The target was human Neuralized-like protein 4 (NEURL4).

Target sequence: TLEFLENHGKNILLSNGNRTATRVASYNQGIVVINQPLVPQLLVQVRIDFLNRQWTSSLVLGVITCAPERLNFPASACALKRAAWLLRGRGVFHNGLKICEKFGPNLDTCPEGTILGLRLDSSGGLHLHVNGVDQGVAVPDVPQPCHALVDLYGQCEQVTIVNP

Starting binder: SDAYRLFFEARRIIYEGGDPEEALKKAKEAFELFIKEGNLEFAAFTAVVIVELLKKLGKDPEEIKKWIEIAIELAEKAGNKLLVEIARKLEKE

The two are predicted to dock like this:
């Protein structure tokens, strides 16, 4: 079953069989990683459970291609300077550099209850799903193996892994 | 479990600006269930939420102090340094 790895950001408590992640302090140190690598038939979905709208920015979603079990995570996903492809706001970022100005919805405005999904297609393209609807290819060729990553940043205080 | 459901319900009431007395009731129920389940980390975090609610409601300082001590004790028993730090900050406020 899909779970968040025990190796995670410092401000995270895991619950619900490690399928729910809660940021319990500050606005950062909230990186979590899914325990299984993405494969073409796997859709990893998380539901936004709780938001604190007093912050301006919200969660970051994406993938990392380095082994996550012993990785030292930075305070935020945007500080990952290698092996990372991230969706933040409306942009797509690779290793801290914006490579697409506008893709899919603005993650900073997604409400509670939104279900966000990631999957690889057969060509290694990374797809974003929003409430079950495929938004298309965010990144055309992600190296494998890769793991889905969520950064419970700013507004986002809790997410839960949900099954398709 | 019922503990997590009650905890999340209390958090939602707080976030949505609902009735803090209702949130407090649910948080205390969640706390008791987390204790029964031996989930010391979430019991400690729930105690922190209870303290915040008690302060918002203007409750008796002795009751607030008691809950702060509960949060610290549980966080220490769980061995969770982050929760100890969070709970001890409540003493300063």
């Amino acid at each position: 079953t899909l779970e968040f790895l025990e190796n995670h950001g410092k401000n995270i408590l895991l619950s619900n069989g490690n399928r729910t992640a809660t940021r319990v302090a500050s606005y950062n140190q909230g990186i979590v990683v899914i325990n299984q690598p993405l494969v073409p038939q796997l859709l990893v979905q998380v539901r936004i459970d709780f938001l604190n709208r007093q912050w301006t920015s919200s969660l970051v979603l994406g993938v990392i291609t380095c082994a996550p079990e012993r990785l030292n995570f930075p305070a935020s996903a945007c500080a990952l300077k290698r092996a990372a492809w991230l969706l933040r706001g409306r942009g797509v970022f690779h290793n801290g550099l914006k490579i697409c100005e506008k893709f899919g919805p603005n993650l900073d405005t997604c409400p509670e209850g939104t279900i966000l999904g990631l999957r690889l297609d057969s060509s290694g393209g990374l797809h974003l799903h929003v409430n079950g609807v495929d938004q298309g290819v965010a990144v055309p060729d992600v190296p494998q193996p890769c793991h889905a990553l969520v950064d419970l940043y700013g507004q986002c205080e809790q997410v839960t892994i949900v099954n398709p | 479990s019922d503990a997590y459901r009650l905890f999340f319900e209390a958090r939602r009431i707080i976030y949505e600006g609902g009735d803090p007395e209702e949130a407090l009731k649910k948080a205390k129920e969640a706390f008791e269930l987390f204790i029964k389940e031996g989930n010391l980390e979430f019991a400690a975090f729930t105690a922190v939420v209870i303290v915040e609610l008690l302060k918002k409601l203007g409750k008796d300082p002795e009751e607030i102090k008691k809950w702060i001590e509960i949060a610290i004790e549980l966080a220490e028993k769980a061995g969770n340094k982050l929760l100890v730090e969070i709970a001890r900050k409540l003493e300063k406020e």

All structures and effects on binding were computed, not measured.

The first mutant was p.Phe8Asn/p.Leu82Trp. In binder helix 1, Phe8 lay against target Phe50 and Gln158; in helix 5, Leu82 met target Asn11 and Val24. The pair was predicted to be damaging and was dropped. No reliable binding orientation emerged, perhaps because a small, polar asparagine could not cover Phe50.

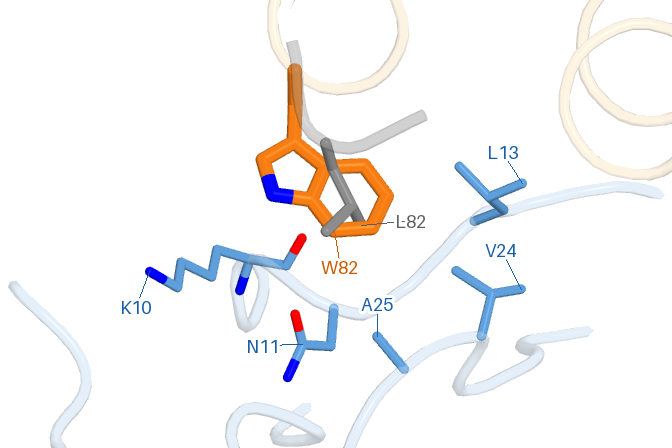
Binder p.Leu82Trp (old side chain gray, new orange) beside target residues including Asn11, Leu13 and Val24 (blue). The close-ups each come from a single predicted structure, whose polar contacts are dashed; the text goes by what most predictions agree on, which may be fewer bonds.

In p.Tyr15Glu/p.Glu85Arg, the outgoing helix 1 tyrosine had rested on target Asn52, while the helix 5 glutamate had no lasting partner. Predicted to be strongly advantageous, this mutant became the reference, the design to edit and compare against. Glu15 only grazed target Ser26 and Arg85 stayed free, but the binder shifted. Its Tyr4 gained target Phe50 and Gln158, Phe8 traded target Gln158 for Thr22, Arg11 left target Phe50, and Arg12 lost a salt bridge to target Glu112. This reseating may explain the gain, though neither replacement could be credited alone.

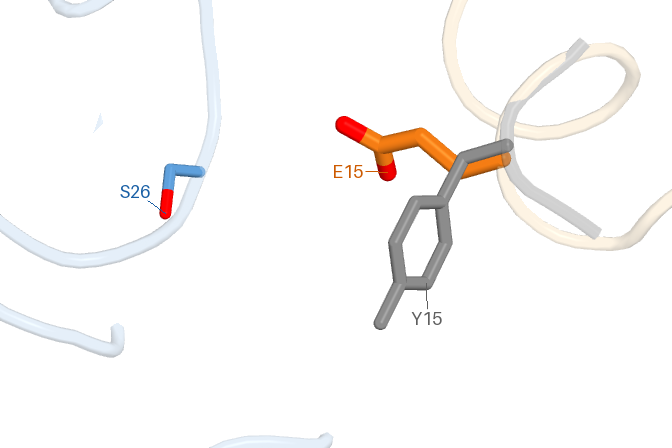
Binder p.Tyr15Glu near target Ser26, with the earlier binder overlaid on the new pose.

Next came p.Tyr4Leu/p.Asn39Asp. Tyr4, in helix 1, had hydrogen-bonded to target Ser15 and leaned on Phe50 and Gln158; the binder's loop residue Asn39 had brushed the same serine. The result was predicted to be severely damaging. No dependable complex formed, plausibly because leucine lacked both ring and hydroxyl.

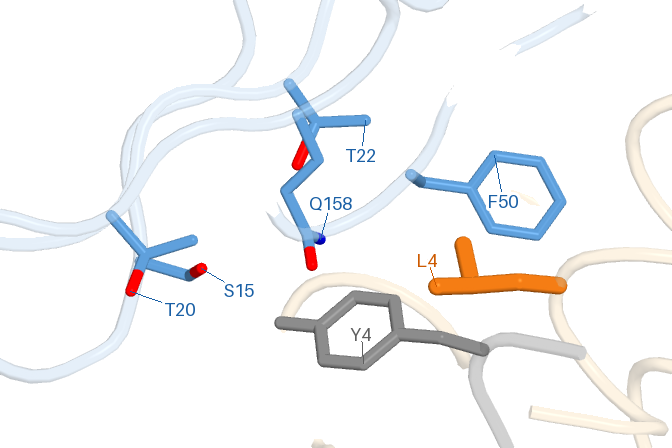
Binder p.Tyr4Leu with target Ser15, Phe50 and Gln158.

The mutant p.Tyr4Leu/p.Phe7Leu removed that tyrosine together with a helix 1 phenylalanine that had skimmed target Val24. The change was predicted to be severely damaging, and the binder's placement became uncertain. Losing two rings probably left the helix too little packing surface.

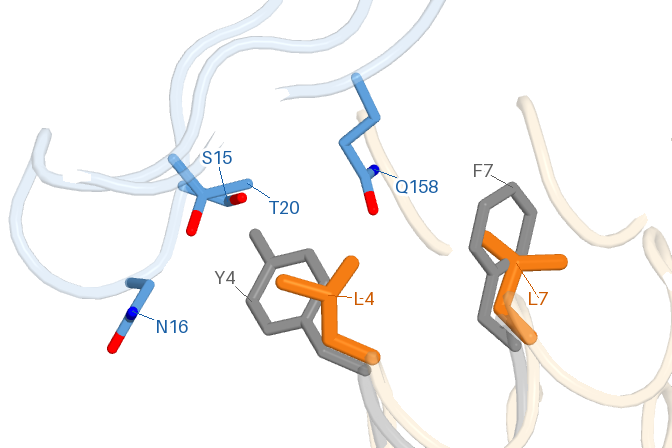
Binder p.Tyr4Leu/p.Phe7Leu near target Ser15, Asn16, Thr20 and Gln158, with the earlier binder overlaid on the new pose.

In p.Tyr4Leu/p.Phe45Leu, the accompanying replacement fell in helix 3, where Phe45 had covered target Leu13 and Val24. This too was predicted to be severely damaging, with no convincing orientation. A smaller side chain may have covered that hydrophobic patch poorly, but its effect was not isolated.

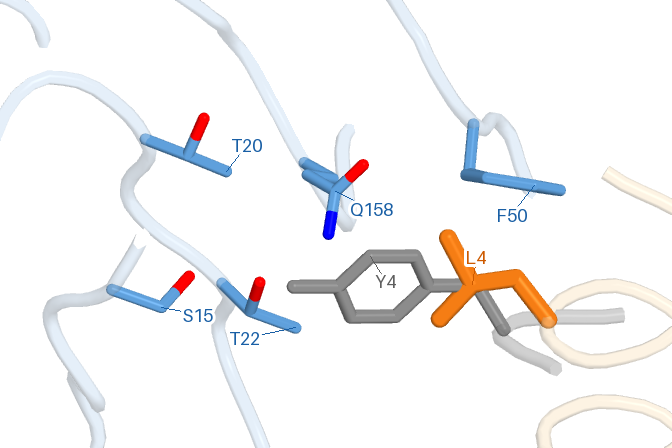
Binder p.Tyr4Leu among target Ser15, Thr20, Thr22, Phe50 and Gln158.

The combination p.Tyr4Leu/p.Lys81Glu changed the tyrosine and a helix 5 lysine without stable target contacts. It was predicted to be severely damaging, although here the complex could be modelled. Leu4 scarcely reached target Phe50 and Gln158, binder Phe8 lost target Thr22, and binder Arg11 lost its hydrogen bond to the target Arg23 backbone. New hydrogen bonds from binder Glu15 and Asn80 to the target backbone at Ser26 and Leu14, respectively, evidently did not compensate.

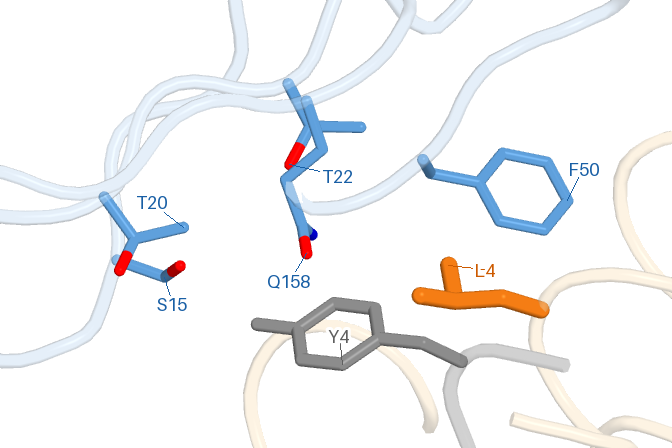
Binder p.Tyr4Leu shown with target Thr22, Phe50 and Gln158.

With p.Tyr4Leu/p.Arg12Tyr, the second site was a helix 1 arginine that had lain against target Asn52 and formed a salt bridge with Glu157. Once more the mutant was predicted to be severely damaging, and no trustworthy arrangement appeared. The missing charge may have mattered, but Leu4, common to these discarded mutants, was the simplest explanation.

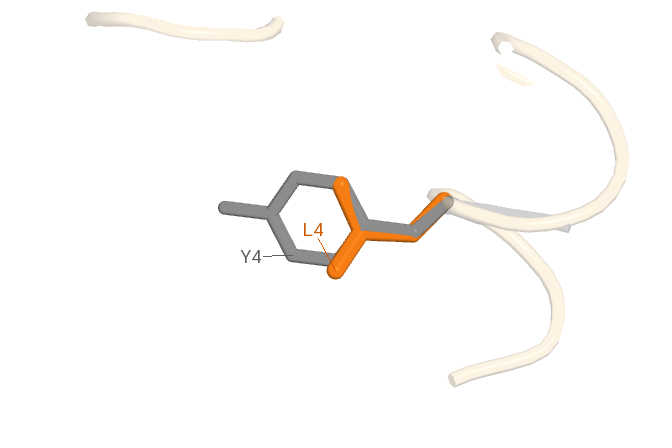
Binder p.Tyr4Leu, with the earlier binder overlaid on the new pose and no target residue close enough to draw.

The mutant p.Tyr4Phe/p.Leu82Trp removed the hydroxyl that had bonded to target Ser15 and enlarged binder Leu82, which by then had no steady partner. It was predicted to be strongly advantageous and became the reference. Phe4 stayed against target Phe50, while Trp82 lightly met target Leu13 and Val24. The ring at position 4 thus seemed to matter more than the hydrogen bond, although these modest contact changes did not explain so large a gain or show which replacement supplied it.

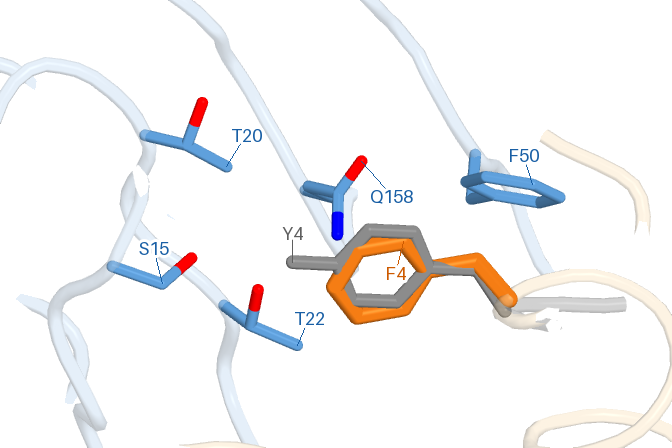
Binder p.Tyr4Phe beside target Ser15, Phe50 and Gln158.

Both sites changed again in p.Phe4Leu/p.Glu41Thr/p.Trp82Leu, along with a helix 3 glutamate that had rested on target Leu13 and Ser15. Together they were predicted to be severely damaging. The binder found no well-defined position, consistent with leucine's apparent poor fit at position 4, though the other replacements may have contributed.

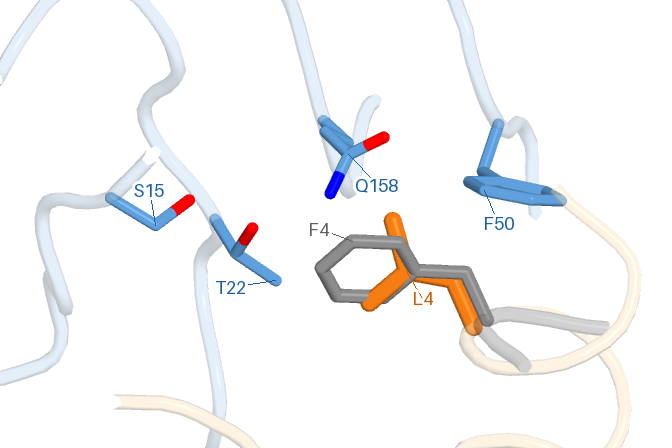
Binder p.Phe4Leu with target Ser15, Thr22, Phe50 and Gln158.

In p.Phe8Tyr/p.Arg11Tyr/p.Glu41Trp, that glutamate was replaced alongside two helix 1 residues. Phe8 had contacted target Thr22, Phe50 and Glu157. Arg11 had hydrogen-bonded to the target backbone at Arg23 and Ser26, lain along Val24 and Ala25, and paired with Glu157, despite the nearby positive charge of Arg23. The mutant was predicted to be severely damaging and could not be placed reliably. Tyrosine presumably could not reproduce arginine's polar network, and the added bulk may have crowded the interface.

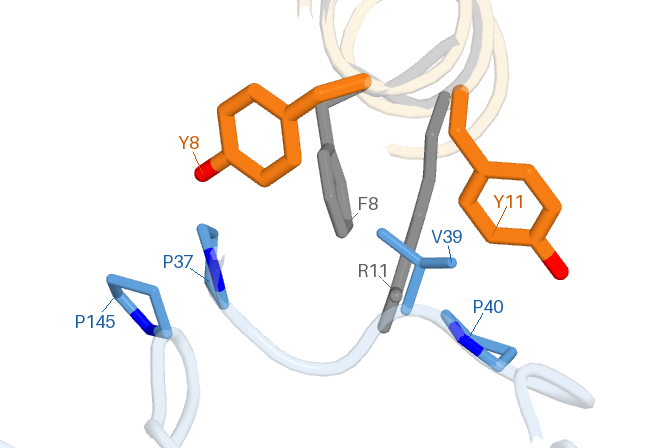
Binder p.Phe8Tyr/p.Arg11Tyr near target Pro37, Val39, Pro40 and Pro145, with the earlier binder overlaid on the new pose.

The replacements p.Lys81Arg/p.Arg85Asp/p.Ile86Leu involved helix 5 residues without persistent target contacts. They were predicted to be slightly advantageous and entered the reference. The new side chains found no steady partners either, so contacts did not explain the small gain.

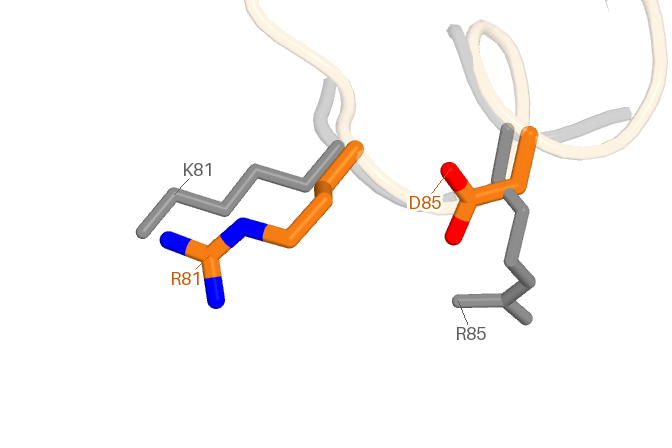
Binder p.Lys81Arg/p.Arg85Asp, with no target residue close enough to draw.

Spread over helices 1, 3 and 5, p.Glu16Arg/p.Val49Met/p.Asp85Glu also altered residues lacking regular target partners. The set was predicted to be tolerated, with essentially no change, and the reference stood. None of the new residues engaged the target, and an added contact between binder Arg5 and target Phe50 brought no evident benefit.

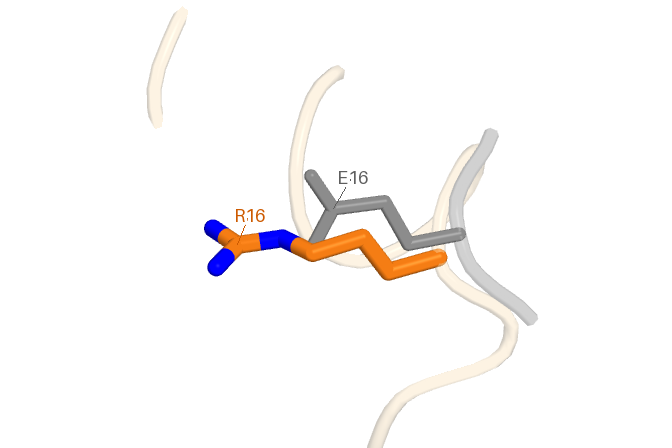
Binder p.Glu16Arg, with no target residue within drawing distance.

In p.Glu41Asn/p.Arg81Lys/p.Asp85Glu, only the outgoing glutamate had steadily touched the target, at Leu13 and Ser15. The mutant was predicted to be tolerated but neutral, and was not retained. Asn41 kept target Leu13 and hydrogen-bonded to the Leu14 backbone, perhaps an even exchange for the Ser15 contact.

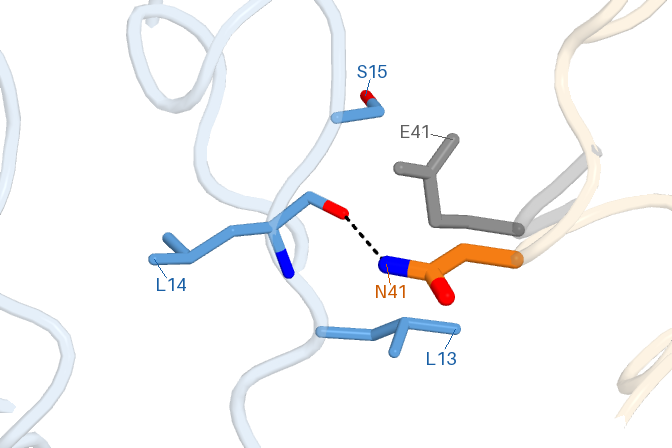
Binder p.Glu41Asn beside target Leu13, Leu14 and Ser15.

The single replacement p.Trp82Tyr changed the ring that had grazed target Leu13 and Val24. It was predicted to be damaging. Tyr82 made no lasting contact, binder Arg11 lost its salt bridge to target Glu157, and binder Glu41 left target Leu13. The larger indole may therefore have steadied the binder's orientation despite its light touch.

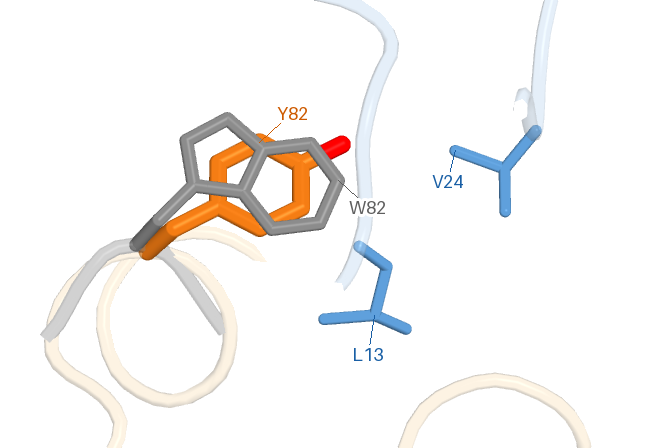
Binder p.Trp82Tyr with target Leu13 and Val24.

The mutant p.Phe8Lys/p.Arg11Asn/p.Asn39Gln altered two helix 1 residues and the loop asparagine that had brushed target Ser15. Phe8 had lain against target Thr22, Phe50 and Glu157, while Arg11 had bonded to the target backbone at Arg23 and Ser26, rested on Val24 and paired with Glu157. The combination was predicted to be severely damaging, and the reference stood. No credible binding orientation remained. Lysine probably could not match the ring's flat packing surface, and asparagine, short and uncharged, was unlikely to hold arginine's partners, though neither effect was isolated.

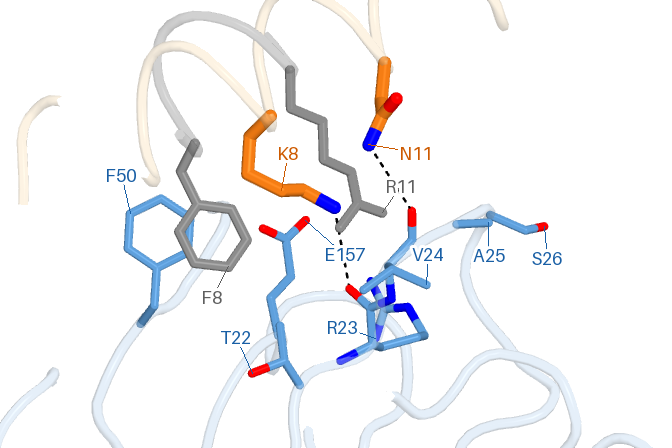
Binder p.Phe8Lys/p.Arg11Asn with target Thr22, Arg23, Val24, Ser26, Phe50 and Glu157.

The best design carried p.Tyr4Phe/p.Tyr15Glu/p.Lys81Arg/p.Leu82Trp/p.Glu85Asp/p.Ile86Leu. Its interface was modelled with confidence, and the combination was predicted to be strongly advantageous over the start.

Final binder: SDAFRLFFEARRIIEEGGDPEEALKKAKEAFELFIKEGNLEFAAFTAVVIVELLKKLGKDPEEIKKWIEIAIELAEKAGNRWLVDLARKLEKE

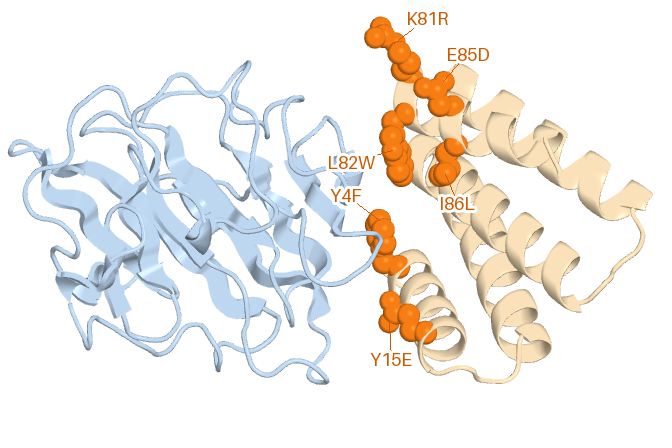
The final complex, with the target pale blue, the binder pale orange and side chains that differ from the start as orange spheres.

The predictions favored a binder with phenylalanines at positions 4 and 8 against target Phe50, and arginines at 11 and 12 paired with target Glu157, the first also bonding to the target backbone at Arg23 and Ser26. Binder Phe42, Phe45 and Leu83 covered the target's hydrophobic Leu13 and Val24 patch, though none was tested alone. At its edge, binder position 82 did better with tryptophan than tyrosine, and position 41 accepted glutamate or asparagine. Binder Glu15 accompanied a favorable shift, but ended near the like charge of target Glu157 and had no proven benefit of its own. Positions away from the interface allowed more variety. The predictions argued most consistently against leucine at position 4 and, on the evidence of combined replacements only, against giving up the binder's Phe8 or Arg11.